Substitutions in an antibody Fv against a Sporomusa LexA family protein

The starting design is an antibody Fv, a pair of heavy-chain and light-chain variable domains, and the modelling cannot place it on the target with any certainty. The target is a LexA family protein from Sporomusa, possibly a single domain of it. Every structure and binding effect described here is computed, and none is measured.

Target sequence: MSKLSEIFTYLCEYPHSYSPSIREIGKAVGFHSSSTVHAYLQRLENQGFIKRQPGCPRCISVIRHK

Starting design: VH: EVHLQQSGPELVKPGASVKMSCKTSGYDFNEFAIHWMKQSHGKSLEWIGGIDLRKDEITYNQKFKVRATLTVGRSSSTAYMDLRSLTSEDSAVYYCVRSNTYTLNALDVWGAGTTVTVSS VL: DIVLTQSPGSLTVSLGQRATISCRASESLLYKGKNYMHWYQQKPGQSPKLLIYRATRLLFGIPARFNGSGSGTDFALTINPVEADDVATYFCQQAKKKPYTFGGGTKLEIK

Predicted structure:
Amino acid sequence: MSKLSEIFTYLCEYPHSYSPSIREIGKAVGFHSSSTVHAYLQRLENQGFIKRQPGCPRCISVIRHK
Amino acid sequence: EVHLQQSGPELVKPGASVKMSCKTSGYDFNEFAIHWMKQSHGKSLEWIGGIDLRKDEITYNQKFKVRATLTVGRSSSTAYMDLRSLTSEDSAVYYCVRSNTYTLNALDVWGAGTTVTVSS
Amino acid sequence: DIVLTQSPGSLTVSLGQRATISCRASESLLYKGKNYMHWYQQKPGQSPKLLIYRATRLLFGIPARFNGSGSGTDFALTINPVEADDVATYFCQQAKKKPYTFGGGTKLEIK
Repeated sequence: MSKLSEIFTYLCEYPHSYSPSIREIGKAVGFHSSSTVHAYLQRLENQGFIKRQPGCPRCISVIRHK
Repeated sequence: EVHLQQSGPELVKPGASVKMSCKTSGYDFNEFAIHWMKQSHGKSLEWIGGIDLRKDEITYNQKFKVRATLTVGRSSSTAYMDLRSLTSEDSAVYYCVRSNTYTLNALDVWGAGTTVTVSS
Repeated sequence: DIVLTQSPGSLTVSLGQRATISCRASESLLYKGKNYMHWYQQKPGQSPKLLIYRATRLLFGIPARFNGSGSGTDFALTINPVEADDVATYFCQQAKKKPYTFGGGTKLEIK
């Protein structure tokens, strides 16, 4: 299971109306570095699976495609 | 990438014990749960038990509780299962499997399995 | 223990057709509005692979032709259209109560 899959799944299943923090994501998928989490989030965004709002750390939106 | 590397096949006599290993990599071993599954040839899966490494809690299927012992080496990121008093009915493939809470304990990463053959 | 009954035991379909696999639980798998039921695919000679979690949630990277439905005690896995790569045995599994239990499996073949 890829780290992209783990992060995307965690974002989808987060139980709040706001998104998880970078630190919460890292802990949930077993990363110790926030820069690594940022890199994977950038890859998810580049591929069109999420959107992020600049200056809003808890504003990650999941984009679902059918 | 998350990977669970299981120890090699075992050929043993009835009454013997085996201890199999599951070395994990690519994630924080201490933040997830590890489970053990049995699959007899051509059949469905049975849950033997699991260790929640975050909570340090061990649970067993009552069916296996007397004969199975689950342990871990946290520094080596390795899970172990010791299965005792083997009979021919224990011949199967045994999987170690990771789960996580945010998918409601879905079994998201599987080892390749350890084949145990109990000779008559 | 929660018993999961899959039907059919085996299923043969033509390439491009729809396949539907049923899973019934002996008690509700719903807890706090969420279904503790998951689907796995096991190709010959391989370990099982998670396809769908929480009854309906497609794991990242799994093709959209896989669809999970149902709630409570009655669940279905639908593959539409069926492709050659889908030859496998499919298992439902509950994680609501320990011991975690599996359905008996459904073997999918293409004629």

Residues are numbered sequentially along each chain, without an antibody numbering scheme. Each design is built on the best design so far and compared with it.

Design 1. Heavy-chain Gly26Ala and Asp28His, applied to the starting Fv, yield a binder predicted to be looser. Both lie in CDR-H1, where they replace a flexible glycine and remove a negative charge. The Fv has no reliable placement before or after, so contacts cannot explain the result. Neither substitution is kept.

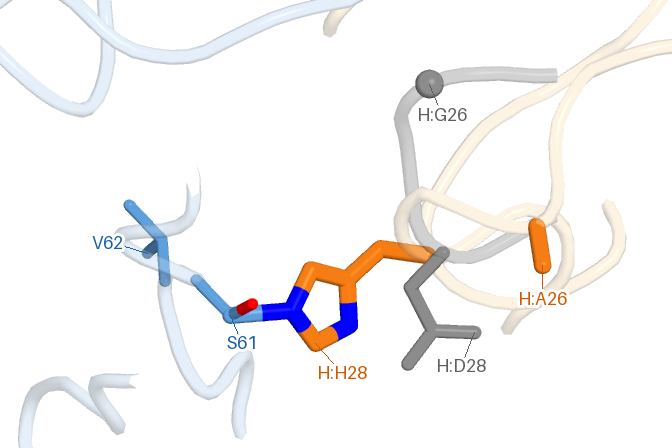
Heavy-chain Gly26Ala and Asp28His near target Ser61 and Val62, with the old binder laid onto the new pose; in the close-ups, old side chains are gray, new ones orange and target residues blue. The close-ups each come from a single predicted structure, whose polar contacts are dashed; the discussion ignores those that don't recur across predictions.

Design 2. Bearing heavy-chain Arg54Ile and Tyr102Thr, the binder is predicted to bind less strongly. CDR-H2 loses a positive charge and CDR-H3 an aromatic ring. The pose remains uncertain, leaving no basis for blaming either one, and both are dropped.

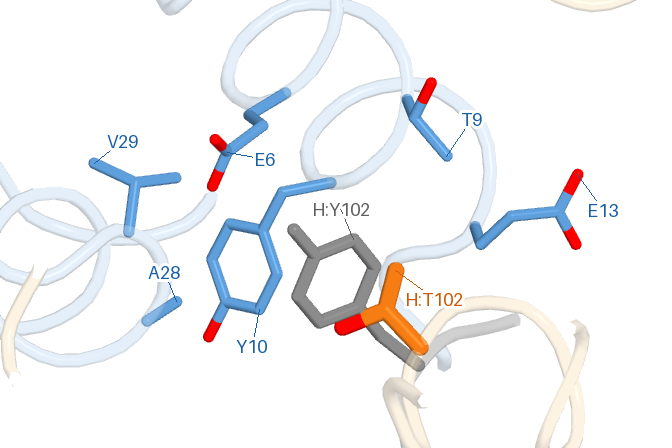
Heavy-chain Tyr102Thr with target Glu6, Thr9, Tyr10, Glu13, Ala28 and Val29.

Design 3. With heavy-chain Thr103Ser and Val109Leu, affinity for the target will probably decrease. These conservative CDR-H3 substitutions remove a methyl group at one position and lengthen a hydrophobic side chain at the other. There is still no dependable interface to interpret, and the starting design stays.

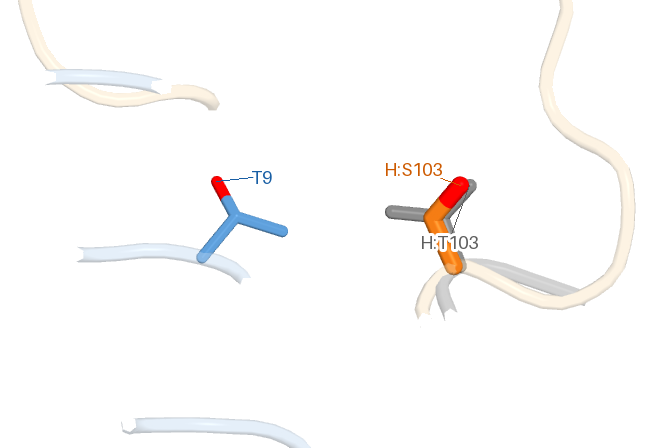
Heavy-chain Thr103Ser beside target Thr9.

Design 4. Predicted affinity after heavy-chain Asp28Thr stands about level with that of the best design so far. This model does settle on a pose, in which Thr28 lies against target Gly30 and His32. It hydrogen-bonds to both, including a backbone-to-backbone bond with Gly30. A small polar side chain appears to fit beside this target loop, but without a clear gain the substitution is not carried forward.

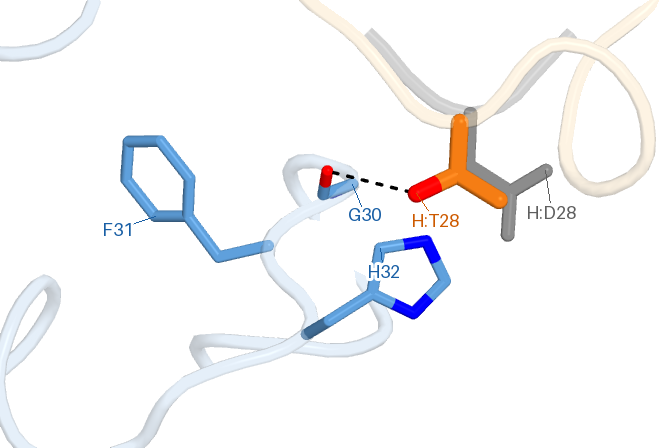
Heavy-chain Asp28Thr with target Gly30, Phe31 and His32.

Design 5. Light-chain Tyr53Glu and Phe60Lys give a looser binder in the prediction. Two aromatic residues, one in the framework and one in CDR-L2, become charged. Losing ring surface may matter, but neither model sits firmly enough on the target to show it. Both aromatics stay.

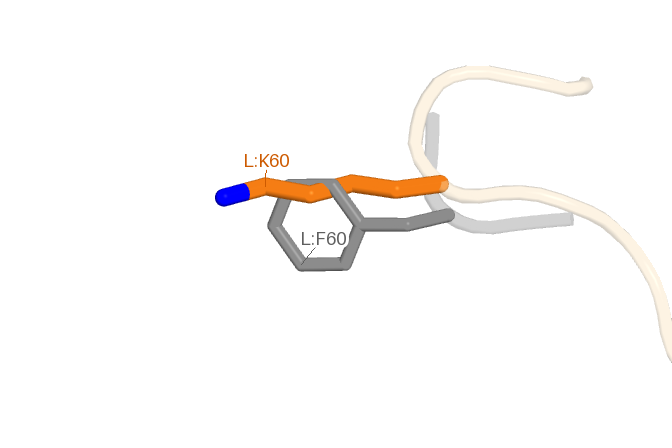
Light-chain Phe60Lys, with the old binder laid onto the new pose and no target residue near enough to draw.

Design 6. Carrying heavy-chain Asp28Gly and Tyr102Asp, the Fv is expected to bind less strongly. Position 28 loses its side chain, and position 102 trades a ring for a short acid. The placement is again unresolved and offers no explanation. The pair is set aside.

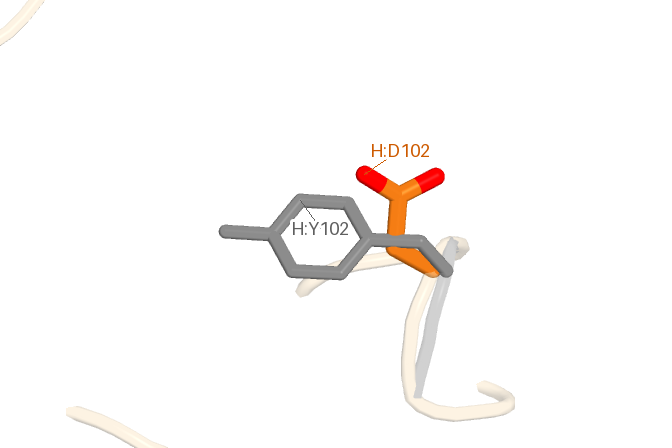
Heavy-chain Tyr102Asp, with the old binder laid onto the new pose and no target residue near enough to draw.

Design 7. With heavy-chain Phe32Arg, affinity will probably increase. The Fv now takes up a defined pose, with Arg32 in CDR-H1 forming a salt bridge to target Glu6 and a hydrogen bond to the backbone of target Ala28. Phenylalanine's ring can do neither, whereas arginine has the charge and several hydrogen-bond donors, which plausibly anchor the loop. As the only substitution, it earns the credit, and this becomes the best design so far.

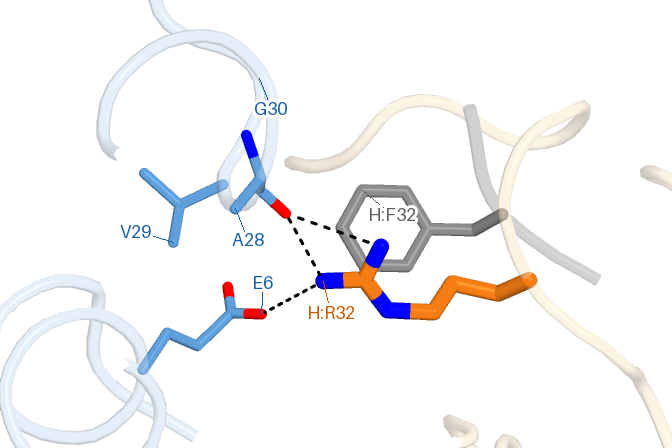
Heavy-chain Phe32Arg with target Glu6, Ala28, Val29 and Gly30.

Design 8. Computed affinity after heavy-chain Tyr102Arg and light-chain Arg57Lys falls below that of the best design so far. Tyr102 rests on target Thr9, Tyr10 and Glu13, along one helix, while its replacement keeps only Tyr10. In CDR-L2, Arg57 lies against Glu13 and forms a salt bridge with it, but Lys57 only grazes it despite having the same charge. Light-chain Tyr53 also loses contact with Thr9. Either substitution could account for the thinner coverage of this helix, and neither is kept.

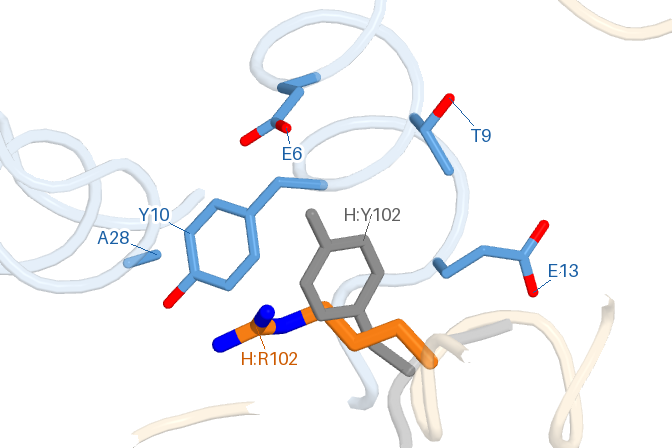
Heavy-chain Tyr102Arg with target Glu6, Thr9, Tyr10, Glu13 and Ala28.

Design 9. Heavy-chain Tyr102Trp and light-chain Arg54Lys yield a binder modelled as tighter. Trp102 keeps the tyrosine's contacts with target Thr9, Tyr10 and Glu13 and extends to Ala28. Lys54 in CDR-L2 preserves the salt bridge that arginine makes with Glu13. The larger ring system is a plausible source of the gain, consistent with the poorer predictions for designs with threonine, aspartate or arginine at 102, though no design changes that position alone. Both substitutions are carried forward.

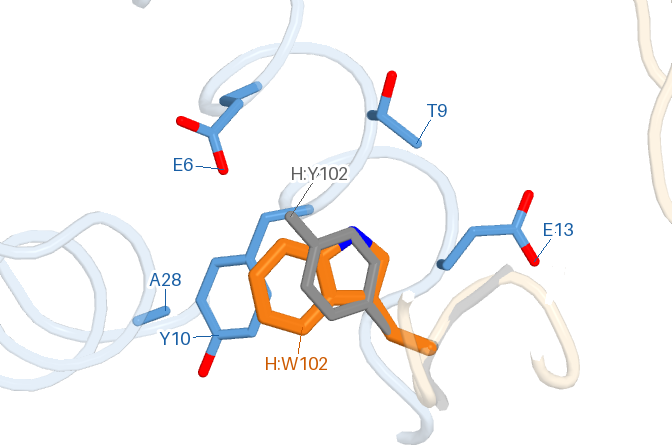
Heavy-chain Tyr102Trp with target Glu6, Thr9, Tyr10, Glu13 and Ala28.

Design 10. Bearing heavy-chain Tyr27Ser and light-chain Phe60Tyr, the binder is predicted to hold the target less strongly. Position 27 in CDR-H1 only brushes target Lys3 with either side chain. Tyr60 covers the same largely hydrophobic patch as Phe60, made of target Leu4, Ser5, Phe8, Leu44 and Phe49, and adds a hydrogen bond to Gln47. Elsewhere, heavy-chain Trp102 loses contact with Glu13, and heavy-chain Asp108 comes near the like-charged Glu6. These shifts, or the cost of a hydroxyl in an oily patch, may outweigh the new bond. The pair is dropped.

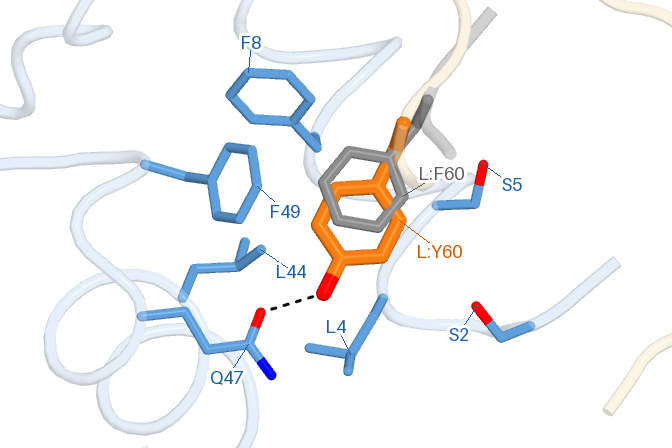
Light-chain Phe60Tyr with target Ser2, Leu4, Ser5, Phe8, Leu44, Gln47 and Phe49.

Design 11. With heavy-chain Gly26Asp and Asp28Thr, affinity will probably rise. Gly26 offers target Lys3 only a backbone hydrogen bond, whereas Asp26 forms a salt bridge with it. Asp28 has no lasting contact, and Thr28 nestles against target Val29. There are apparent costs, as Asp26 and heavy-chain Asp108 both sit near the acidic Glu6, and light-chain Leu59 loses contact with target Met1. Asp28Thr alone makes little difference in design 4, which hints that the salt bridge matters, but that background lacks Arg32. Both substitutions join the best design so far.

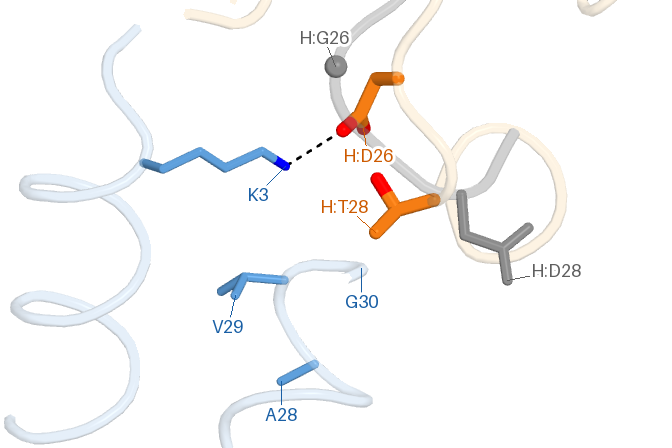
Heavy-chain Gly26Asp and Asp28Thr with target Lys3, Ala28, Val29 and Gly30.

Design 12. Predicted affinity after light-chain Tyr53His and Arg57Tyr stands far below that of the best design so far. Tyr53 lies over target Thr9 and Glu13 and hydrogen-bonds to Glu13, while the shorter histidine keeps only the packing against Glu13. Tyr57 hardly reaches that glutamate, and the arginine's salt bridge is gone. Glu13 thus loses two polar partners at once, the likeliest reason for the drop. Removing a positive charge near target Arg64 does not compensate, nor do new contacts from heavy-chain Tyr27 to His32 and light-chain Leu59 to Met1. Neither substitution is retained.

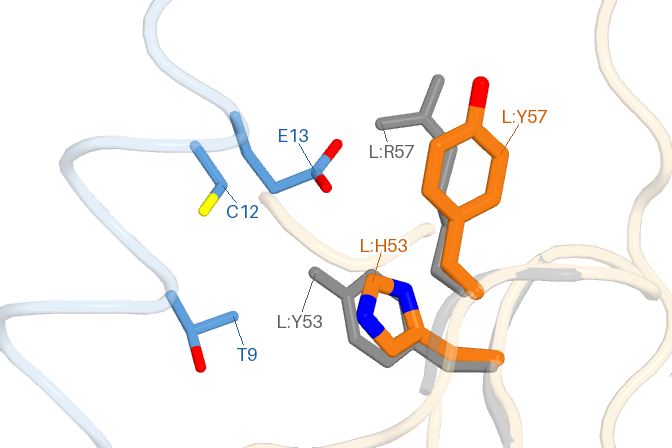
Light-chain Tyr53His and Arg57Tyr with target Thr9, Cys12 and Glu13.

Design 13. Heavy-chain Arg32Asn and Asp108Ala yield a binder predicted to be much looser. The short, neutral Asn32 makes no stable contact, giving up both the salt bridge to target Glu6 and the hydrogen bond to Ala28. Ala108 in CDR-H3 still touches target Met1, adds a backbone hydrogen bond to it and removes an acid from beside Glu6. Heavy-chain Tyr27 gains contacts with target Gly30, Phe31 and His32, while heavy-chain Thr28 leaves Val29 and heavy-chain Val2 loses its backbone bond to Met1. Given design 7, the missing arginine is the probable cause. Both substitutions are discarded.

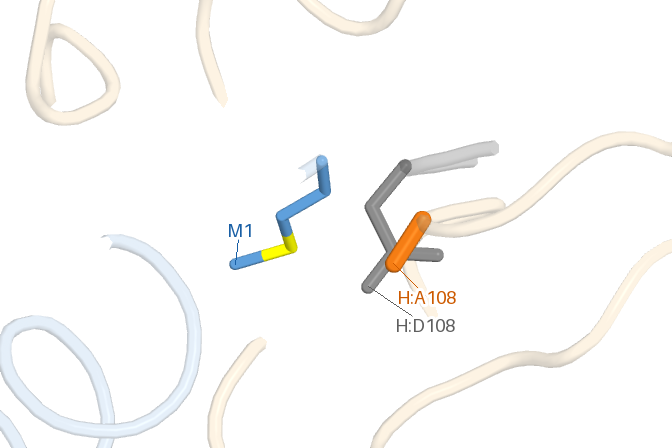
Heavy-chain Asp108Ala beside target Met1.

Design 14. Carrying heavy-chain Trp102Lys and light-chain Tyr53Pro, the Fv is expected to bind far less strongly. Beforehand, Trp102 covers target Thr9 and Tyr10, and Tyr53 contacts Thr9 and Glu13, with a hydrogen bond to the latter. Afterwards the Fv can no longer be placed reliably. Two rings leave the same target helix together, and proline may also distort the framework strand, so the causes cannot be separated. The best design so far is unchanged.

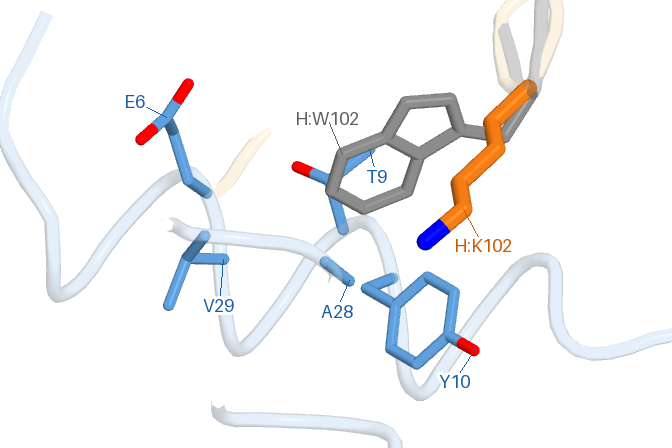
Heavy-chain Trp102Lys with target Glu6, Thr9, Tyr10, Ala28 and Val29, the variant laid onto the earlier design's pose.

Design 15. With heavy-chain Tyr27Arg and Asp108Glu, affinity will probably increase. Tyr27 only skims target Gly30 and His32, and Arg27 lies more fully against them. Glu108, like the aspartate, touches Met1 and remains near Glu6. Closer contact with the target loop may help, as may the glutamate's extra length, but the contacts do not settle which matters. Both are carried forward.

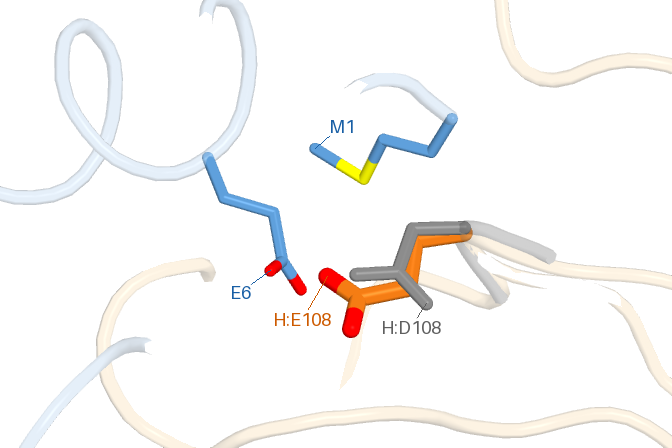
Heavy-chain Asp108Glu with target Met1 and Glu6.

Design 16. Computed affinity after heavy-chain Arg27Ala and light-chain Met37Leu stands about level with that of the best design so far. Ala27 gives up target His32 and keeps only a faint contact with Gly30. Position 37 in CDR-L1 has no persistent target contact with either residue. Unless the leucine compensates indirectly, Arg27's packing seems dispensable, which weakens it as the explanation for design 15. Neither substitution is adopted.

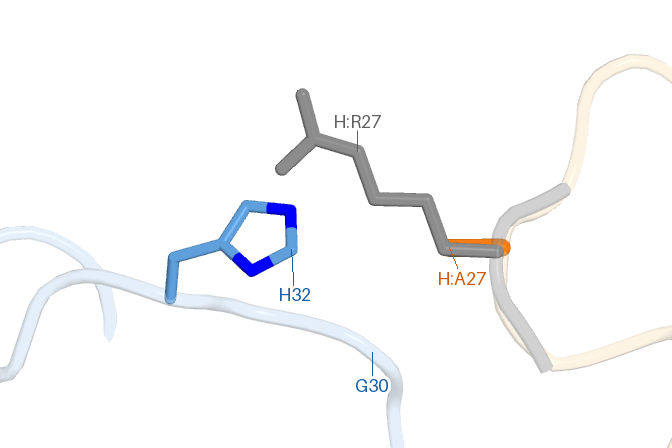
Heavy-chain Arg27Ala with target Gly30 and His32.

Design 15 is the best overall, with a confidently modelled interface and far better predicted binding than the start. It carries heavy-chain Gly26Asp, Tyr27Arg, Asp28Thr, Phe32Arg, Tyr102Trp and Asp108Glu, together with light-chain Arg54Lys.

Final design: VH: EVHLQQSGPELVKPGASVKMSCKTSDRTFNERAIHWMKQSHGKSLEWIGGIDLRKDEITYNQKFKVRATLTVGRSSSTAYMDLRSLTSEDSAVYYCVRSNTWTLNALEVWGAGTTVTVSS VL: DIVLTQSPGSLTVSLGQRATISCRASESLLYKGKNYMHWYQQKPGQSPKLLIYKATRLLFGIPARFNGSGSGTDFALTINPVEADDVATYFCQQAKKKPYTFGGGTKLEIK

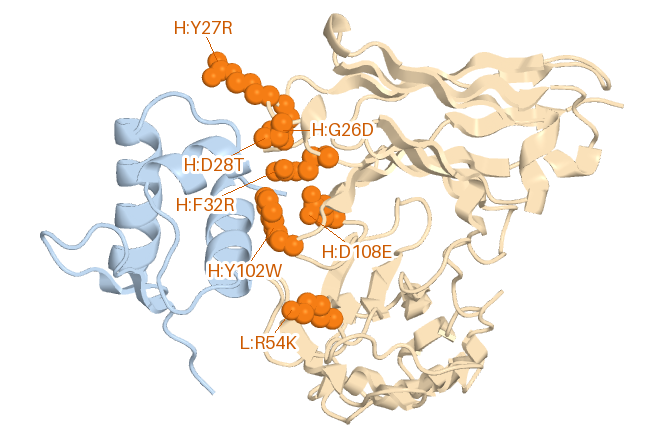
The whole final complex, with the target pale blue, the binder pale orange and the side chains that differ from the start shown as orange spheres.

The predictions favor a binder that pairs with the charges on the target's N-terminal helix and covers the surface around them with aromatic rings. The best-supported choice is arginine at heavy-chain 32, reaching both target Glu6 and the backbone of Ala28. Heavy-chain Arg98 also pairs with Glu6. Target Glu13 is best served by a cluster of light-chain partners: a hydrogen-bonding tyrosine at 53, lysine or arginine at 54, and arginine at 57.

For packing, the models favor a large aromatic at heavy-chain 102, where tryptophan finally rests on target Tyr10, Glu13 and Ala28, and phenylalanine at light-chain 60 over target Leu4, Phe8, Leu44 and Phe49. They also favor an acid at heavy-chain 26 facing target Lys3, together with threonine at 28 against Val29. Heavy-chain Glu1, Val2, Glu108 and Val109 gather around target Met1, while heavy-chain 27 appears tolerant of a small side chain.

The predictions argue against removing Arg32, stripping Glu13 of its partners, or putting small or charged residues in place of the rings at heavy-chain 102 and light-chain 53 and 60, although that evidence comes from paired substitutions. An added hydrogen bond does not ensure a predicted gain, and nearby like charges, such as heavy-chain Asp26 and Glu108 beside target Glu6, appear tolerable while the salt bridges remain in place.